A tryptophan on a helix of the target, a bacterial HigB family toxin from a type II toxin-antitoxin system, marked the site where the starting nanobody sat. Binding and structures alike are described here from model predictions, and none of it should be taken as an experimental finding.

Target sequence: MSLPVNNEWETSLKAWYKITKAAKWEHLLDLRQTFPSADSVGTCIVFNIHGNKCRLITRINFKWQLVYTLHVLDHAEYDNGRWKNDCDCD

Starting nanobody: QVQLQESGGGLVQAGGSLRLSCAASGHTSSVSVRGWFRQAPGKEREFVGAIIWLSGITSYADSVKDRFTISRDNAKNTVYLEMNNLKPEDTAVYYCAAGNFVIRGGRLFVDPDYWGQGTQVTVSS

Modelled complex:
């Protein structure tokens, strides 16, 4: 990842983190009530941070309430699709 | 590849303070979190604390909360562990770690892909 640290991304990630650590999502539909633009891609869940300028690629175990981050990507890195290799996509 | 280099360990009296540094080099954009673990003789390595690099969000083990502070310097690509009010039970080899973060039970942890060599901290009574 080559994303620079800046105030807008920092604020958006802090907001995401605050919501996510308090969440008790049982499944993707619960999660999408909180983050409507979140989407599943293979085994990954993708969050849009700061108007799609930053994509947070995660894997979530709903049973154990574990959120595991895989990538934090800018738009170009997201569009090239290499991150999908970690998501068991066909 | 990410390389991690710790420094700043040593001998300190109980109640004292010490600051550890961990400079990172290589492809550091491949990791999103950095943190500290420690291992006392005869014990398993344990989590001390972590920082999400882009956001500055920190989390700490209960045993060091309010005594230890993690900070970052992006320009030097370095994470710090400031340890205050040190106790003999803080004696351990301290390891810098980097990887992806995990949220579990409302807390932030490191899932380490990379480790430093460790630096000894000895707290005398």
């Amino acid at each position: 990842m080559s994303l620079p640290v800046n105030n807008e991304w920092e604020t958006s990630l802090k907001a995401w983190y605050k919501i996510t650590k308090a969440a008790k999502w049982e499944h993707l539909l619960d999660l999408r009530q909180t983050f409507p633009s979140a989407d599943s891609v293979g085994t990954c869940i993708v969050f849009n941070i700061h108007g799609n300028k930053c994509r947070l690629i995660t894997r979530i175990n709903f049973k154990w309430q574990l959120v595991y981050t895989l990538h934090v990507l800018d738009h170009a890195e997201y569009d090239n699709g290499r991150w999908k290799n970690d998501c068991d996509c066909d | 590849q990410v390389q991690l280099q710790e420094s700043g360990g040593g001998l300190v009296q109980a109640g004292g303070s010490l600051r550890l540094s961990c400079a990172a080099s290589g492809h550091t954009s491949s990791v999103s979190v950095r943190g500290w673990f420690r291992q006392a003789p005869g014990k398993e390595r344990e989590f001390v604390g972590a920082i999400i690099w882009l956001s500055g969000i920190t989390s700490y083990a209960d045993s060091v909360k309010d005594r230890f502070t993690i900070s970052r310097d992006n320009a030097k690509n370095t994470v710090y562990l400031e340890m205050n009010n040190l106790k003999p039970e803080d004696t351990a080899v301290y390891y810098c770690a980097a990887g992806n973060f995990v949220i579990r039970g409302g807390r932030l942890f490191v899932d380490p892909d990379y480790w430093g060599q460790g630096t000894q901290v000895t707290v005398s009574s």

Residues are numbered sequentially along each chain, not by an antibody scheme. The tryptophan was the target's W16, and the binder's CDR3 rested F101 and I103 against it while pairing its backbone with a target strand at V67 and T69. CDR2 covered the target's nearby helix residues L13, K14 and Y17. Each variant was made from, and compared with, the best design so far, called the template.

## Variant 1: I52->L and R104->Y

Combining I52->L in CDR2 with R104->Y in CDR3 was predicted to weaken binding greatly. In the template, I52 grazed the target's Y17 and R104 lay against the target's L66. The variant could not be placed reliably on the target, and neither mutation could be blamed separately. The starting design remained the template.

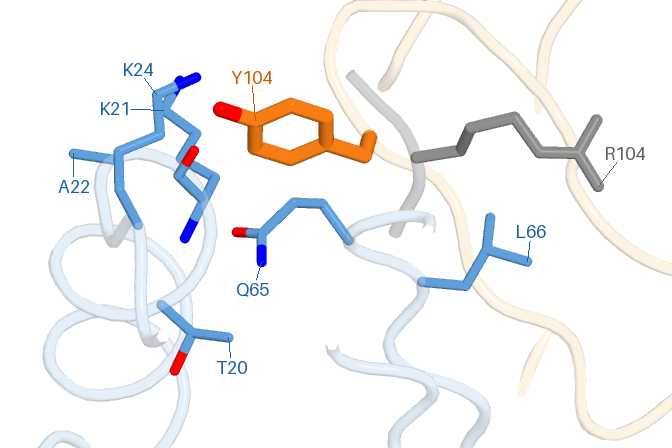
R104->Y is shown near target Q65 and L66, with the variant laid onto the template's pose, the old side chain gray, the new one orange and target residues blue. These views use one predicted model apiece and draw its polar contacts as dashes; the text follows the consensus of the predictions, so the two can differ.

## Variant 2: I57->V

I57->V in CDR2 was predicted to weaken binding and was dropped. The isoleucine had rested against K14 and Y17 on the target helix. Valine keeps the branched shape but is one carbon shorter, so it may have reached them less well, although the variant's pose was too uncertain to confirm this.

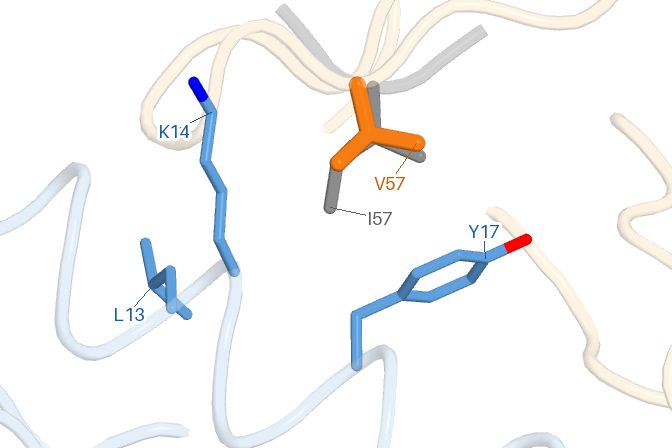
I57->V is shown with target L13, K14 and Y17.

## Variant 3: I57->L

Predicted binding fell sharply with I57->L, so the template stood. Leucine matches isoleucine in size but branches farther from the backbone. No dependable pose emerged, but together with the valine result, this suggested that the target surface at K14 and Y17 needed a particular shape as well as a nonpolar partner.

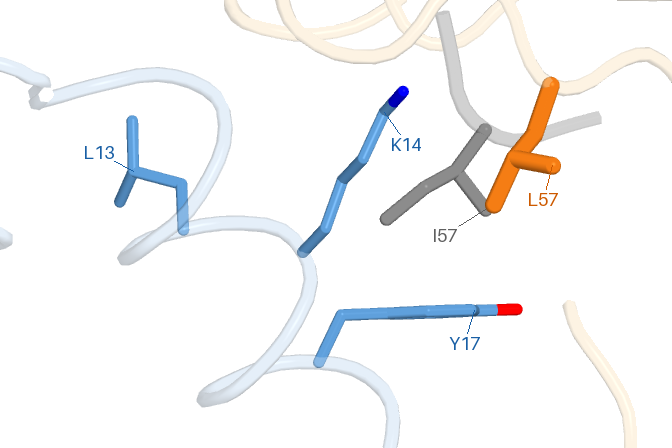
I57->L is shown beside target L13, K14 and Y17.

## Variant 4: S30->V

The CDR1 mutation S30->V left predicted binding about the same and was not kept. Neither serine nor valine made lasting contact with the target, so the added nonpolar surface apparently had nothing to cover. Elsewhere, the binder's N100 lost its hydrogen bond to the backbone of target T69, at no evident net cost.

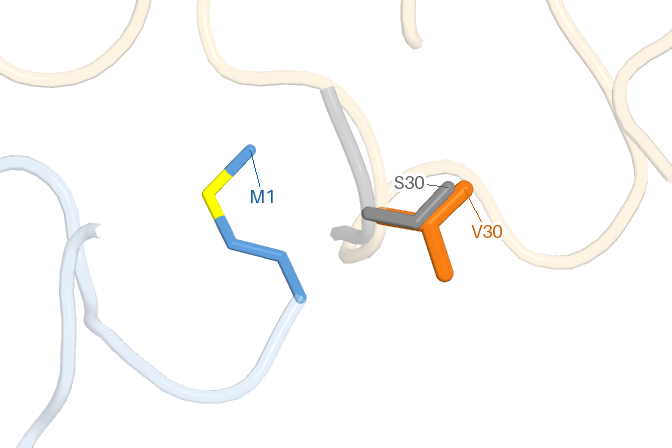
S30->V is shown with target M1.

## Variant 5: I57->D

I57->D was predicted to weaken binding severely and was discarded. An aspartate might seem a natural partner for the target's K14, but the variant had no reliable pose. The isoleucine had probably used the hydrocarbon stem of that lysine and the ring of target Y17, surfaces poorly served by a short, charged side chain.

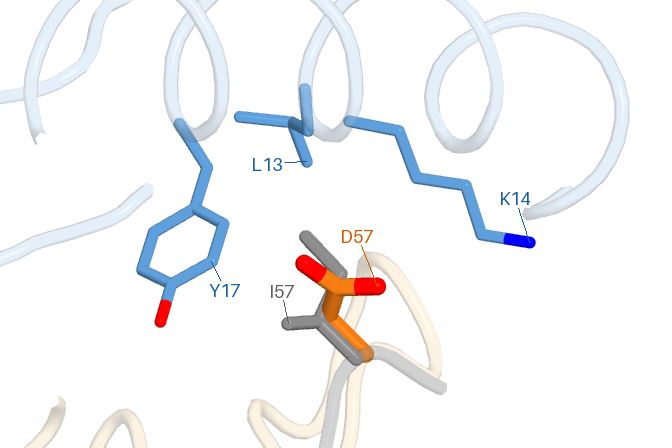
I57->D is shown near target L13, K14 and Y17.

## Variant 6: N100->R

N100->R in CDR3 was predicted to strengthen binding, and this variant became the template. The asparagine had touched the target's T69 and L70 and hydrogen-bonded to the T69 backbone. Arginine gave up that bond and lay against target Y68 and L70. No salt bridge appeared, so the gain may have come from how its long, flexible side chain fitted beside the tyrosine.

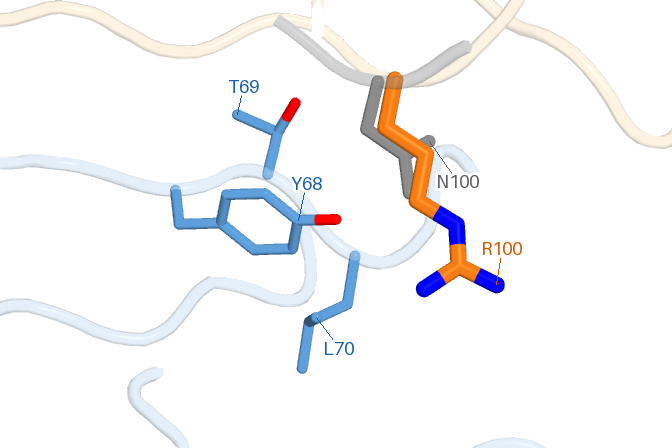
N100->R is shown with target Y68, T69 and L70.

## Variant 7: R100->G and F101->L

Together, R100->G and F101->L made predicted binding far weaker, and both were dropped. R100 had lain against target Y68 and L70, while F101 touched target W16 and T69 and hydrogen-bonded to T69 through its backbone. The variant had no trustworthy pose. Glycine removes a side chain and loosens the backbone, and leucine lacks the aromatic ring, so either or both could have been responsible.

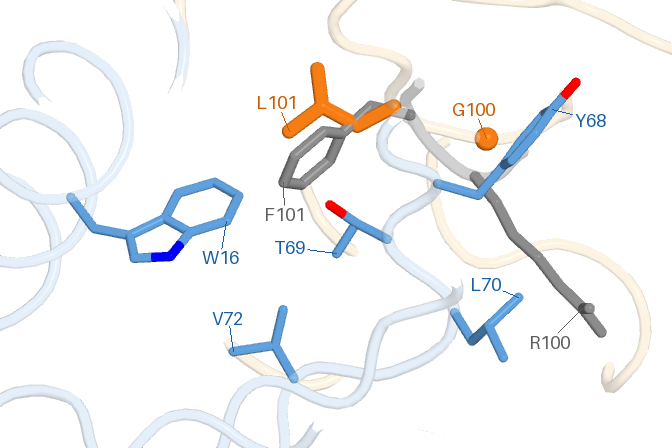
R100->G and F101->L are shown with target W16, Y68, T69 and L70.

## Variant 8: R104->L

R104->L made little difference to predicted binding, and the template kept its arginine. That CDR3 residue had only brushed the target's Q65 and L66, whereas leucine settled against L66. Two leucines are a reasonable chemical match, but the closer contact brought no clear benefit in this template.

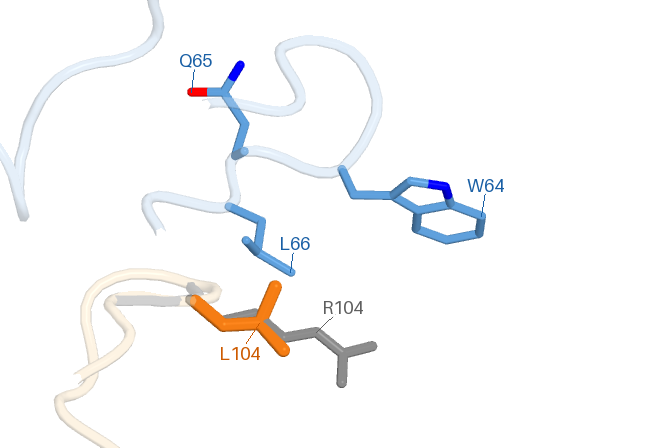
R104->L is shown near target W64, Q65 and L66.

## Variant 9: S55->T

Stronger binding was predicted for S55->T in CDR2, which joined R100 in the template. Serine had touched the target's L13, and threonine kept that contact while also reaching target K14. Its extra methyl group probably covered more of the helix surface without sacrificing the hydroxyl.

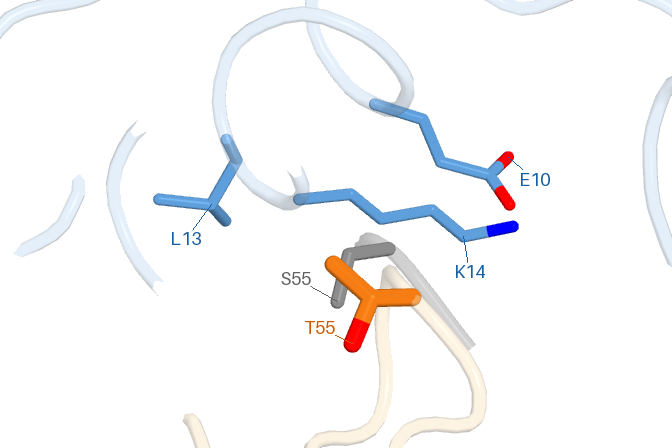
S55->T is shown with target E10, L13 and K14.

## Variant 10: I103->P

I103->P in CDR3 was predicted to weaken binding drastically and was not adopted. The isoleucine had nestled among target W16, Y17, T20 and K21 while its backbone hydrogen-bonded to that of target V67. Proline has no amide hydrogen and restricts the backbone, so it plausibly disturbed both the strand pairing and the packing. No reliable pose was available to check this.

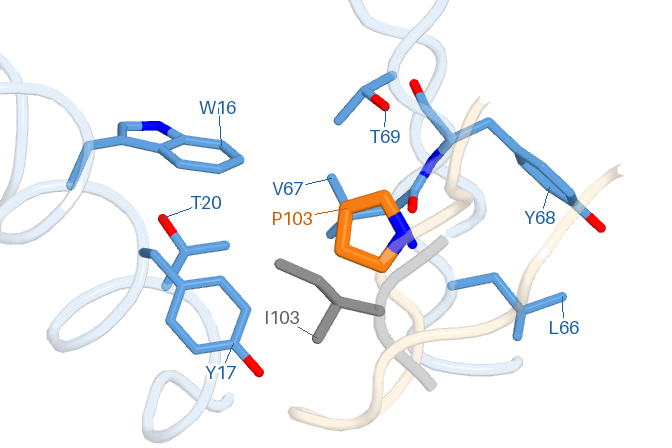
I103->P is shown with the variant laid onto the template's pose, near target W16, Y17, T20 and V67.

## Variant 11: V33->A and R104->L

Pairing V33->A in CDR1 with R104->L was predicted to strengthen binding greatly, and both entered the template. Binder position 33 had no lasting target contact before or after, and L104 lay against target L66 as the arginine had in the template. The new feature was a backbone hydrogen bond between the binder's G105 and the target's Q65, which extended the strand pairing.

R104->L alone had been neutral in an earlier template, which pointed to V33->A or to the combination. The smaller alanine may have let CDR3 settle differently, but it was never tested alone.

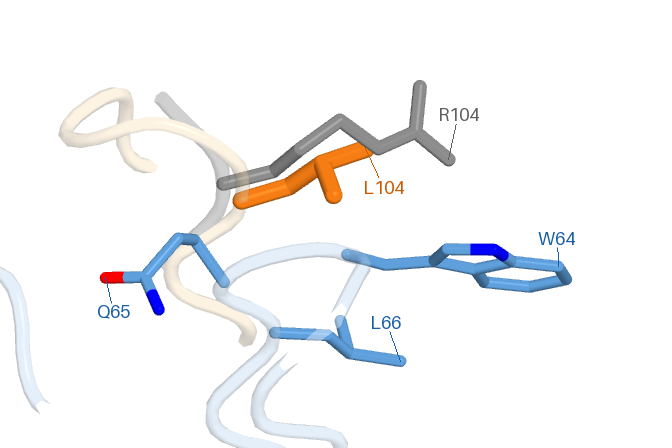
R104->L is shown beside target W64, Q65 and L66.

## Variant 12: F101->Q

With F101->Q, binding was predicted to weaken, so phenylalanine stayed. Glutamine preserved the backbone pairing with target T69 and hydrogen-bonded to that residue, but lost the contact with target W16. The binder also lost R100's packing and D111's hydrogen bond at target Y68, although its L54 gained a contact with target V72. A polar amide was probably a poor substitute for a nonpolar group beside the tryptophan.

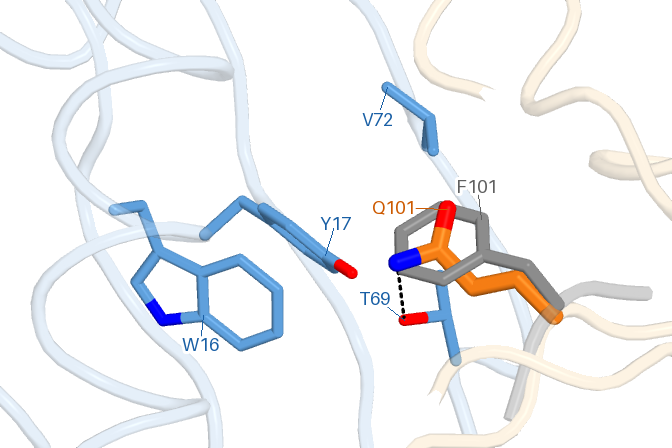
F101->Q is shown with target W16, Y17, T69 and V72.

## Variant 13: R100->V

Predicted binding was essentially unchanged by R100->V, which was not carried forward. Arginine in this template touched target Y68, T69 and L70, while valine touched only Y68. The binder's L54 also picked up a contact with target V5. Arginine's charge and longer reach therefore seemed dispensable here.

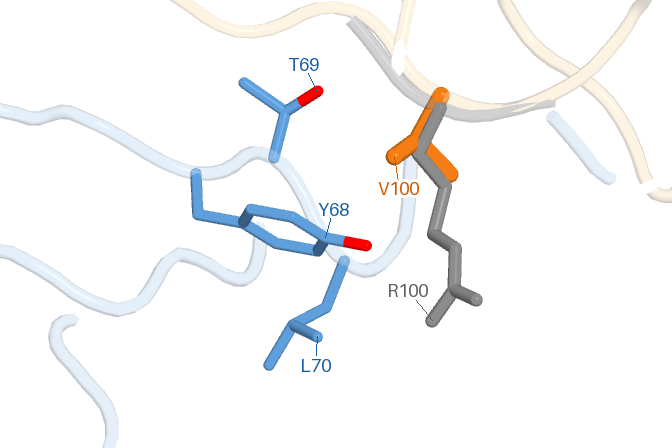
R100->V is shown beside target Y68, T69 and L70.

## Variant 14: R100->Q and V102->F

R100->Q with V102->F neither strengthened nor weakened predicted binding appreciably, and the template stood. Glutamine, like valine, retained only the contact with target Y68. F102 lay against target L66 and Y68 just as V102 had, suggesting room for a larger side chain, although the two mutations could have offset each other.

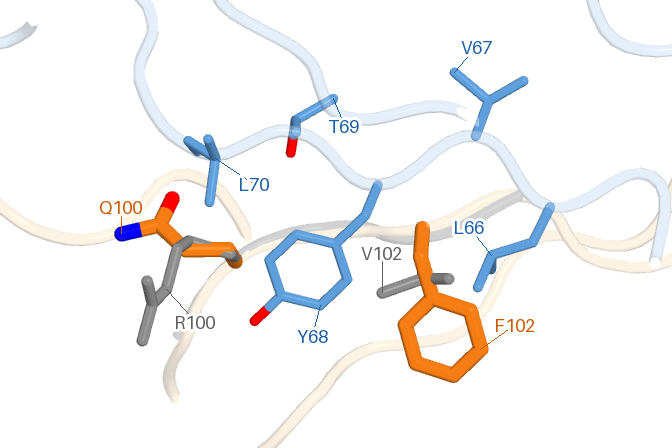
R100->Q and V102->F are shown with target L66, Y68, T69 and L70.

## Variant 15: I103->V and L108->I

The CDR3 mutations I103->V and L108->I were together predicted to weaken binding, and neither was kept. V103 held the backbone bond to target V67 but no longer reached target T20, while I108 still touched target Y17. Elsewhere, binder I52 lost contact with Y17, and binder G105 lost its bond to target Q65.

New hydrogen bonds, from binder S29 to the target's M1 backbone and from the binder's G106 backbone to Y17, evidently did not compensate. Looser packing on the helix was a plausible cause, but neither mutation was isolated.

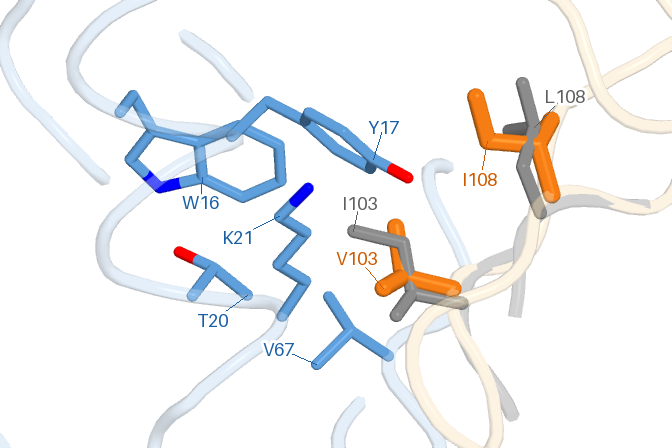
I103->V and L108->I are shown with target W16, Y17, T20, K21 and V67.

## Variant 16: F101->M

F101->M left predicted binding roughly level, and the template was retained. Methionine kept the contacts with target W16 and T69 and the backbone pairing, though the binder's R100 lost touch with target T69 and L70. Set beside the glutamine result, this suggested that nonpolar contact with W16 mattered more than an aromatic ring.

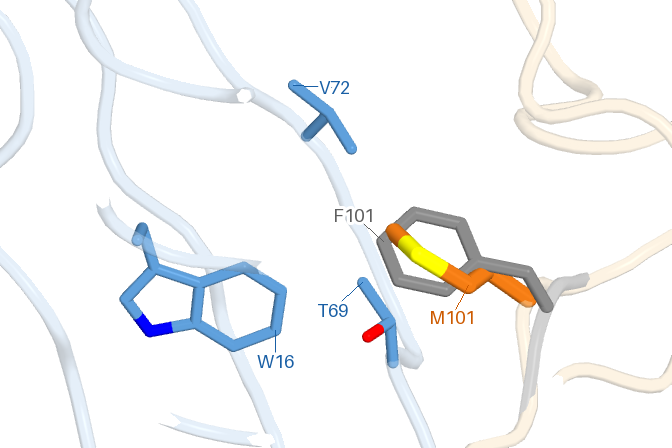
F101->M is shown near target W16, T69 and V72.

## Variant 17: R100->F

Much weaker binding was predicted for R100->F, so arginine stayed. Phenylalanine touched target Y68 and L70 and lost only T69. The contacts did not explain the result, since valine had lost more of them without penalty.

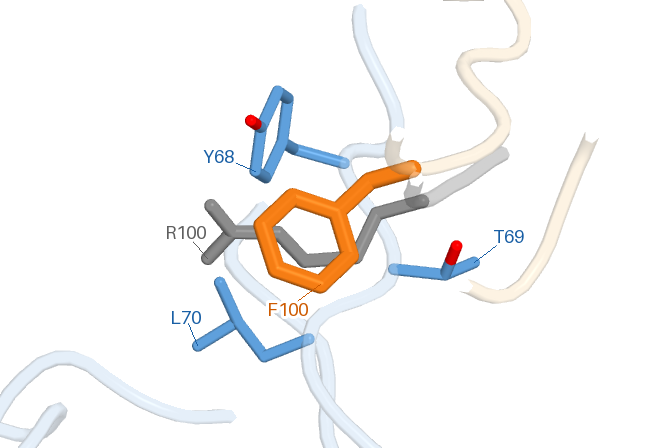
R100->F is shown with target Y68, T69 and L70.

## Variant 18: L54->I

L54->I in CDR2 had no clear effect on predicted binding and was not adopted. Both side chains touched target W9 and L13, with isoleucine exchanging target L3 for E10. The binder's R100 also lost contact with target T69. This patch appeared to tolerate a change in branching better than the surface under binder position 57.

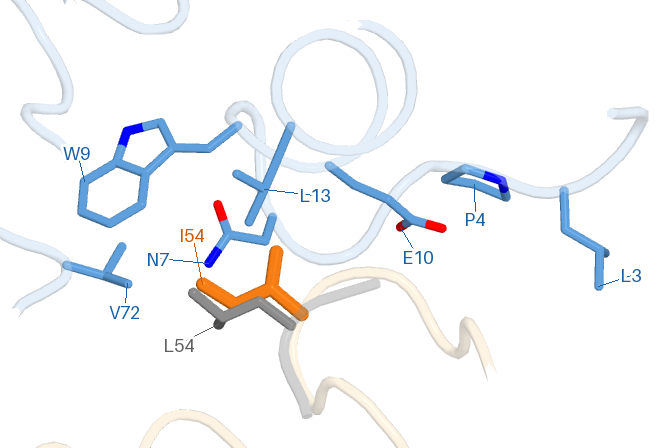
L54->I is shown with target L3, W9, E10 and L13.

## The resulting design and what the target favored

The best design was variant 11, carrying V33->A, S55->T, N100->R and R104->L. It was predicted to bind far more strongly than the starting nanobody, and its interface was modelled with confidence.

Final sequence: QVQLQESGGGLVQAGGSLRLSCAASGHTSSVSARGWFRQAPGKEREFVGAIIWLTGITSYADSVKDRFTISRDNAKNTVYLEMNNLKPEDTAVYYCAAGRFVILGGRLFVDPDYWGQGTQVTVSS

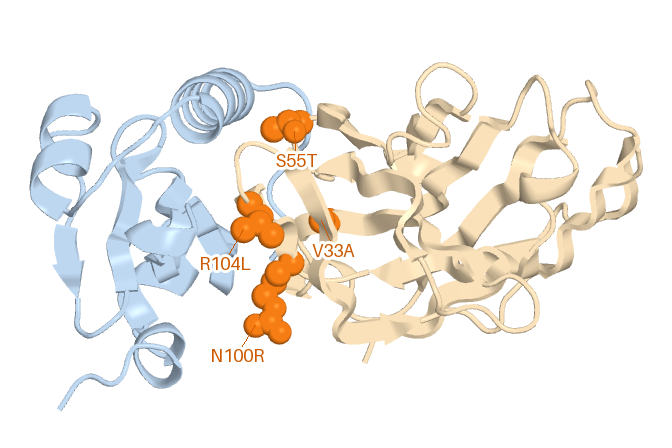
The whole final complex is shown with the target pale blue, the binder pale orange and the side chains that differ from the start as orange spheres.

The predictions favored a CDR3 that paired its backbone with the target strand, through binder positions 101, 103 and 105, while placing nonpolar side chains against the target helix. Binder position 101 suited phenylalanine or methionine against target W16, and position 103 did best with isoleucine. In CDR2, the predictions preferred isoleucine at 57 against target K14 and Y17, threonine at 55, and either leucine or isoleucine at 54.

Beside target Y68, arginine at binder position 100 improved on asparagine, and valine did about as well as arginine. Alanine at 33 and leucine at 104 of the binder were favored as a pair.

The predictions argued against valine, leucine or aspartate at binder position 57, phenylalanine at 100, glutamine at 101 and proline at 103. They also disfavored I52->L with R104->Y, R100->G with F101->L, and I103->V with L108->I. Overall, they favored closely fitted nonpolar side chains on the helix and an undisturbed backbone along the strand.